# Fitting a minibinder to a DUF7480 protein

The target is a DUF7480 domain-containing protein from Erwiniaceae: MKKIVFLLPCILLAACQSQRPVSPDLQAQAAVINNQLCVKINPQGDEKVRSIFIYEGNNTGGGMMKEFYPQPQVSSNDCLPAPPYTYQSGKTYTWKIDLQSAQRLEKGDYPSTRIFTARFTWKQDGVTTSLGQDSP

The starting minibinder has 69 residues: MEFDVLEVKYEDGGIYRLLLEDEDGNEYKAIYFETPDPPFLFIDGRALQLSEEEYDRLSEKIEAKLDNQ

The two are predicted to dock like this:
């Protein structure tokens, strides 16, 4: 009686799904400095500003996007270059800022981008942050 | 509003550059930005007002086009 049971090892199918990773979404800071809107972010490494999208209220329709060519490099101490936009008193606005690292992109280290979001209500003498609940 | 996707180029970080065709056969260069929330579609530097279902259908067409290119 010959029973040669060859145990095939369980080969793990490496289902390496190449996917398009979702960029992180982080908080930007919005304030009024010298009577001008100032939005700041915290860049890392060689990150530069790829685009800024601005919309009013809760709907993106009618929003504007500025793509930057060339992409400016910014520091955490700088106000972002403000796209031309007209704010109305008492209205709420959202900025979405896309930062991209050319080094990460060149190395295929995806995602090469991070998103920063600022949401604020415009008033003549300043802005009020409206992200979530403000509790002391 | 309903579009067909004629061409798509993915750029990392959720940006898709599109060539769209409307129901009348007009073509548009567009940018679809798939942010964490909400998505938006630009034509000529203006974001269109699409419903959630319209965005879902557009996203399906984008993925189908990427798979077939």

The site is a face of β-strands bordered by loops. The binder's Ile31, Phe33, Phe40 and Phe42 cover a patch that includes target Phe53, Met65 and Ile115. The binder's first two strands meet target Arg20, Arg50 and Glu67, while binder Ala47 and Gln49 lie along a glycine-rich target loop, Asn59 to Gly63.

Each round makes substitutions in the incumbent, the best design so far. All structures and outcomes here are computed predictions, and real binding may differ.

## The central patch and nearby loops

Round 1 tries P38Y, which gives a better predicted binder. Binder Pro38 rests against target Thr60, whereas tyrosine only grazes it, so the new ring's contacts do not explain the gain. Losing proline may let the loop settle differently, as binder Thr35 now reaches target Ile115 and binder Phe33 reaches target Met65. This design becomes the incumbent.

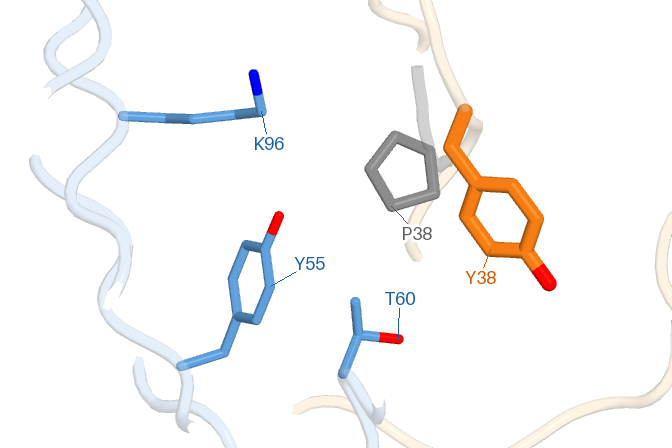
P38Y near target Tyr55, Thr60 and Lys96, with the old side chain gray, the new one orange and target residues blue. Here and below, any dashes link polar atoms that lie close in one sampled model; the text follows the consensus of the predictions, so the two can differ.

Round 2, G14V+P36Y+F42V, is predicted to bind far worse. Binder Val14 gains a contact with target Ile115, and Tyr36 keeps proline's target partners, Val22 and Asp25. Binder Val42 still touches target Met65 but loses Phe53. Reduced packing or the loss of a flexible loop glycine could be responsible, but the effects are not separated.

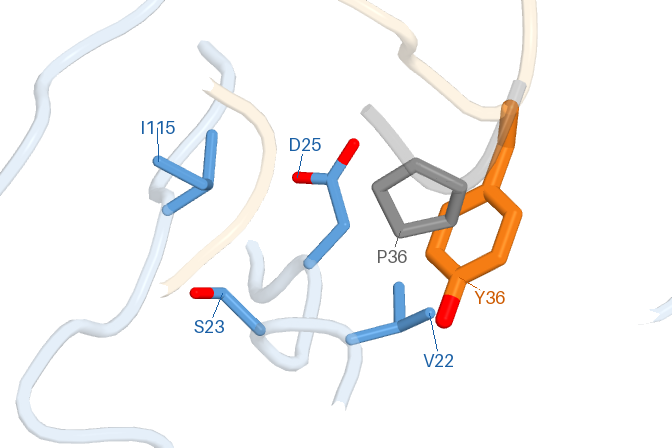
P36Y beside target Val22, Ser23, Asp25 and Ile115.

In round 3, Y38V+L48V makes a poorer predicted binder. The binder's Tyr38 and Leu48 only brush the target loop around Thr60, and neither valine keeps a lasting contact. Such faint contacts explain little of the decline.

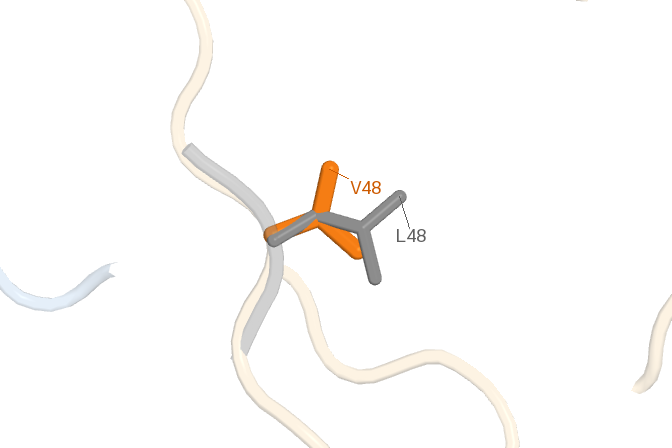
L48V, with no target residue near enough to be drawn.

## The charged edge and the glycine-rich loop

Y10E+R17L, in round 4, is expected to be a much weaker binder. Binder Tyr10 lies against target Arg20, which glutamate scarcely reaches despite its complementary charge. Leucine gives up binder Arg17's salt bridge to target Glu67 and its hydrogen bond to target Tyr69. The bridge from binder Glu63 to target Arg20 also disappears.

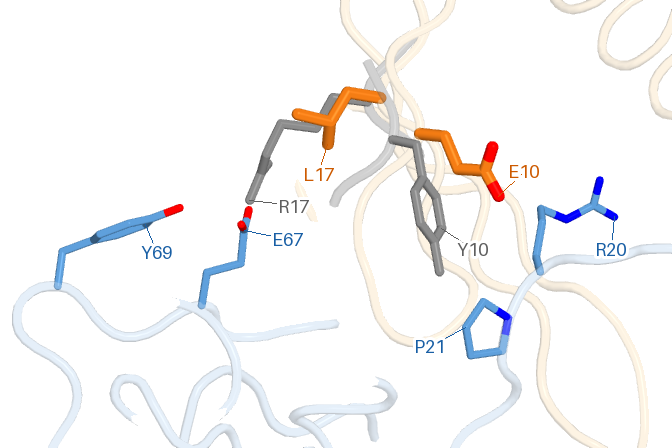
Y10E+R17L with target Arg20, Pro21, Glu67 and Tyr69.

Round 5 brings A47H+Q49S+E63Q, predicted to be very damaging. Binder Ala47 tucks against target Phe53 and pairs its backbone with Gly62 and Gly63. Histidine loses the Phe53 contact and the Gly62 bond, perhaps because it is too bulky. Binder Ser49 drops glutamine's hydrogen bond to the backbone of target Gly61, and binder Gln63 offers target Arg20 a hydrogen bond in place of a salt bridge.

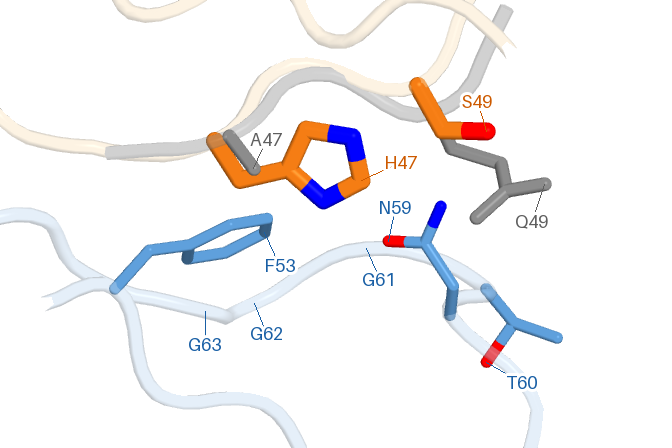
A47H+Q49S with target Phe53 and Asn59 through Gly63.

With Y10F+R17V+Q49T, round 6 yields a far poorer predicted binder. Binder Phe10 preserves the packing against target Arg20, but Val17 loses target Glu67 and Tyr69, and Thr49 loses the bond to target Gly61. Removal of binder Arg17 is shared with round 4, making it a plausible cause, though neither round isolates it.

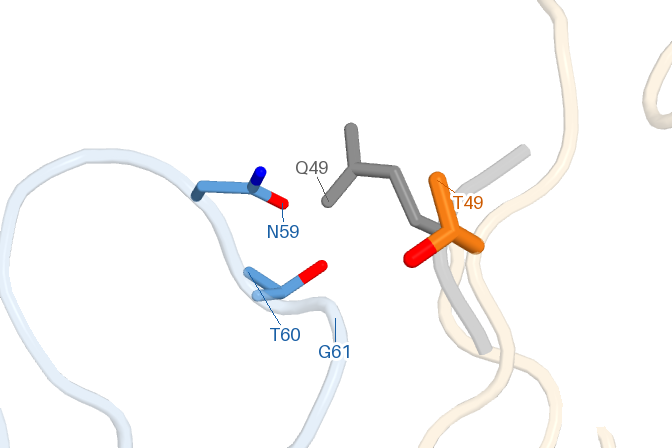
Q49T beside target Asn59, Thr60 and Gly61.

Round 7 tests Q49D alone, and it is predicted to bind about as well as the incumbent. The shorter aspartate gives up the hydrogen bond to target Gly61 and only skims the loop, suggesting that this bond contributes little. The incumbent keeps Gln49.

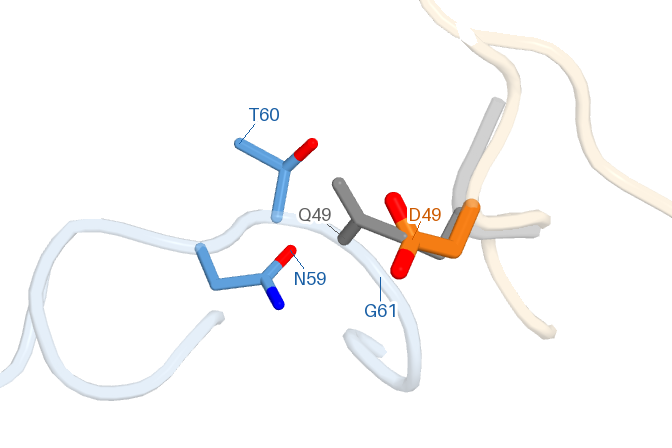
Q49D beside target Asn59, Thr60 and Gly61.

## Around target Arg50 and across the sheet

In round 8, I15L+P36E is predicted to be advantageous. Binder Leu15 lies against target Arg50, as isoleucine does. Binder Glu36 exchanges proline's packing against target Val22 and Asp25 for Pro24, while placing its negative charge near Asp25. That would normally repel, so the contacts offer no clear explanation. Both substitutions join Tyr38 in the incumbent.

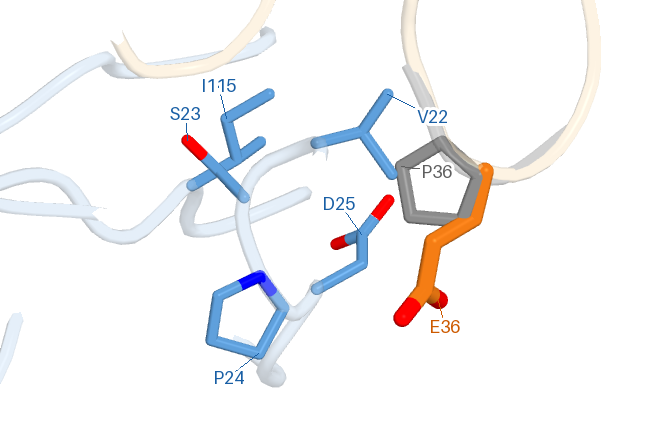
P36E with target Val22, Ser23, Pro24, Asp25 and Ile115.

Round 9, Y10K+F42L, is expected to be a much weaker binder. In the incumbent, Tyr10 meets target Arg20, and Phe42 covers target Phe53 and Met65. The variant cannot be placed reliably on the target, so its contacts are unknown. Repulsion between the new lysine and target Arg20 is one possibility.

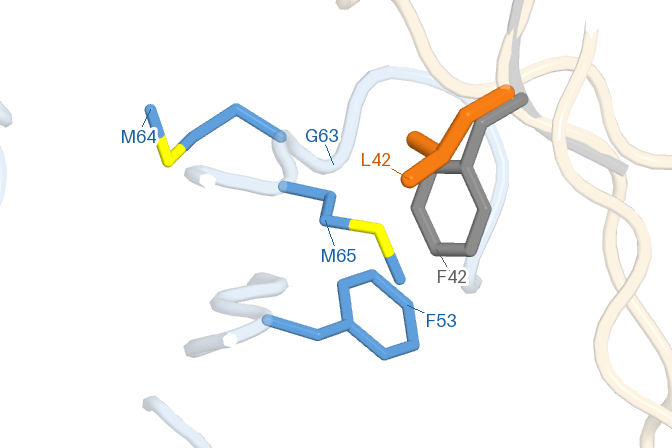
F42L, overlaid on the earlier design's pose, with target Phe53, Gly63, Met64 and Met65.

Q49D returns in round 10 and leaves predicted binding essentially unchanged. Aspartate now rests against target Gly61, again without glutamine's hydrogen bond. The substitution is not kept.

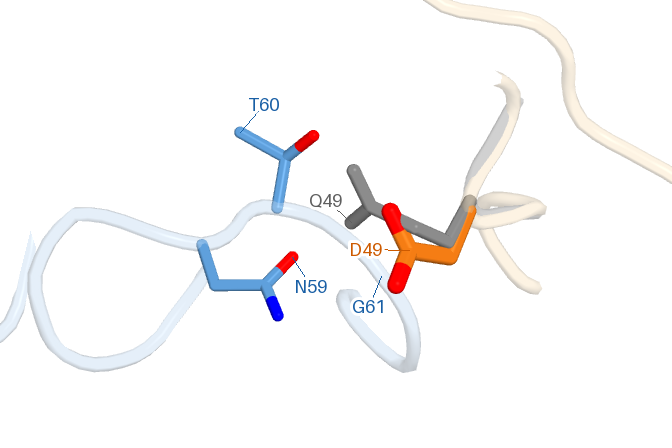
Q49D with target Asn59, Thr60 and Gly61.

Round 11 tries F33M, which is predicted to be tolerated, with no clear gain. Binder Phe33 spans target Met65, Asp98 and Ile115, while methionine only brushes the first two. A new hydrogen bond from binder Arg46 to the backbone of target Gly62 may compensate. The incumbent retains Phe33.

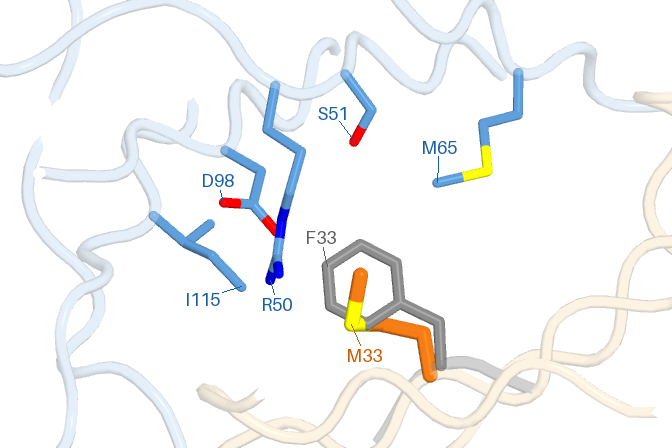
F33M among target Arg50, Ser51, Met65, Asp98 and Ile115.

L15E+L66Q, in round 12, is predicted to bind far worse. Binder Glu15 replaces leucine's packing against target Arg50 with a salt bridge, but also sits near the target's acidic Glu67 and Asp98. Hydrogen bonds from binder Asp12 to target Arg50 and from binder Tyr16 to target Arg20 vanish. Binder position 66 only grazes Arg20 either way, so a charge poorly suited to its wider surroundings at position 15 seems the likelier cause.

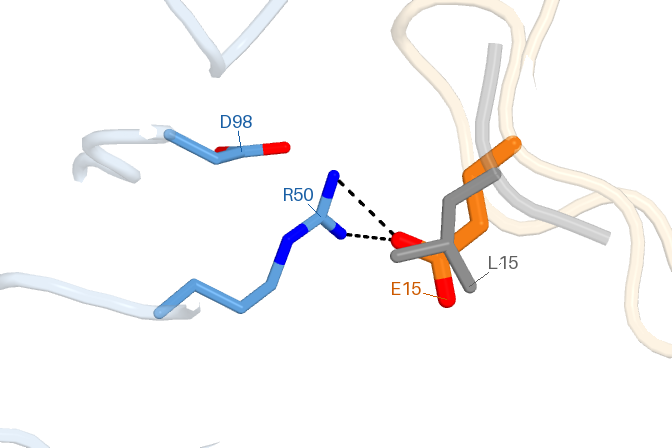
L15E with target Arg50 and Asp98.

Round 13 introduces G13W+L15F and gives a much poorer predicted binder. Where binder Gly13 makes only glancing contacts, tryptophan presses against target Arg20, Pro21 and Val22. Binder Phe15 keeps target Arg50 and adds Met65. However, the backbones of binder Glu11 and Asp12 lose their hydrogen bonds to Arg50, and binder Tyr10 leaves Arg20. The added bulk appears to displace more useful interactions than it creates.

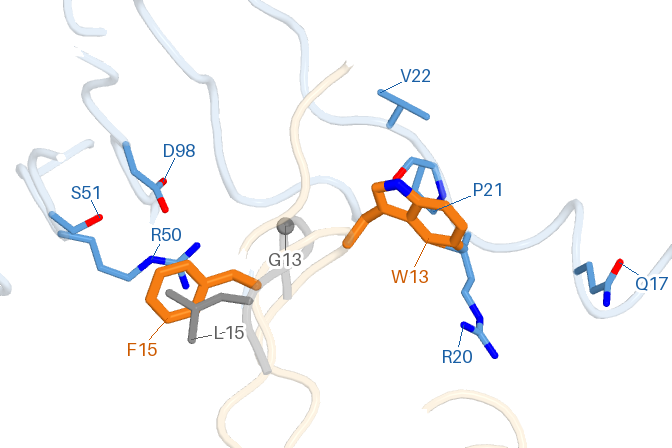
G13W+L15F with target residues including Arg20, Pro21, Val22 and Arg50.

## Along target Asn59, Thr60 and Lys96

Round 14 combines Y38V+F42V+Q49D, and the result is expected to be a stronger binder. Binder Val38 nestles against target Thr60 and Lys96, where tyrosine only grazes Thr60, and the backbone of binder Pro39 gains a hydrogen bond to Thr60. Binder Asp49 bonds to target Asn59 instead of Gly61, while binder Val42 keeps target Met65 and releases Phe53.

All three enter the incumbent. Both valines appear in earlier losing combinations, and Q49D alone is neutral, so accompanying changes evidently matter. Together they may seat the binder more closely along the target loop.

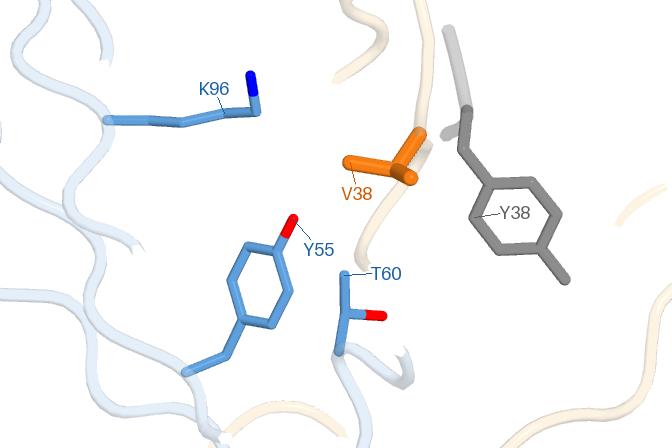
Y38V near target Tyr55, Thr60 and Lys96.

In round 15, F33M+F40M+L48N is predicted to be strongly damaging. Binder Met33 loses target Met65 and Ile115. Binder Met40 keeps phenylalanine's target partners, Phe53 and Thr60, and picks up Lys96 as binder Val38 loses it. Binder Asn48 adds a hydrogen bond to target Gly61, which leucine hardly reaches. Since F33M alone is tolerated in round 11, the other two substitutions, or the combination, probably carry the cost.

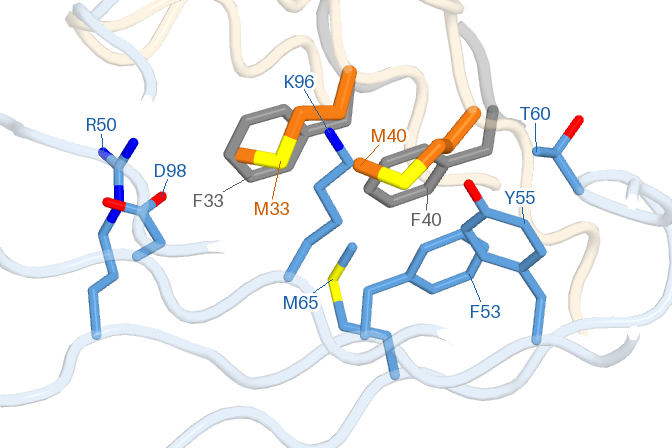
F33M+F40M with target residues including Phe53, Thr60, Met65, Lys96 and Asp98.

Round 16, D49N, is predicted to bind about equally well. Asparagine preserves both the hydrogen bond to target Asn59 and the contact with Gly61, suggesting that the negative charge is unnecessary. The incumbent keeps Asp49.

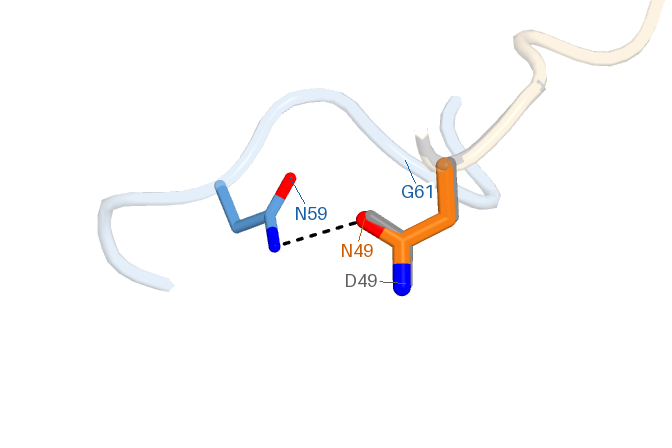
D49N beside target Asn59 and Gly61.

## The whole interface

The best design comes from round 14 and is predicted to bind far better than the start, with a confidently modelled interface. It carries I15L+P36E+P38V+F42V+Q49D.

Its sequence is: MEFDVLEVKYEDGGLYRLLLEDEDGNEYKAIYFETEDVPFLVIDGRALDLSEEEYDRLSEKIEAKLDNQ

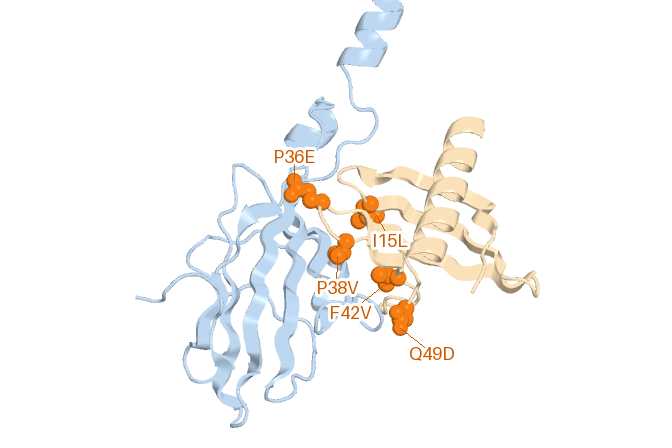
The final complex, with the target pale blue, the binder pale orange and side chains that differ from the start as orange spheres.

At the charged edge, the predictions favor surrounding target Arg20 with the binder's aromatic Tyr10 and Tyr16 and acidic Glu63, and pairing binder Arg17 with target Glu67. They also favor backbone hydrogen bonds from binder Glu11 and Asp12 to target Arg50, with glycines at binder positions 13 and 14 and a medium-sized aliphatic residue at 15.

Across the sheet and loop, the favored binder keeps aromatic Phe40 and small Ala47 against target Phe53, with its backbone bonded to the glycine-rich loop. Compact valines at binder positions 38 and 42 work in combination with aspartate or asparagine at 49, and position 33 can accept phenylalanine or, as a lone change, methionine.

The predictions argue against a charge at binder position 10, an acid at 15, bulky rings at 13, 15 or 47, and removing Arg17. Each warning comes from substitutions made in groups, so the blame on any single position remains an inference.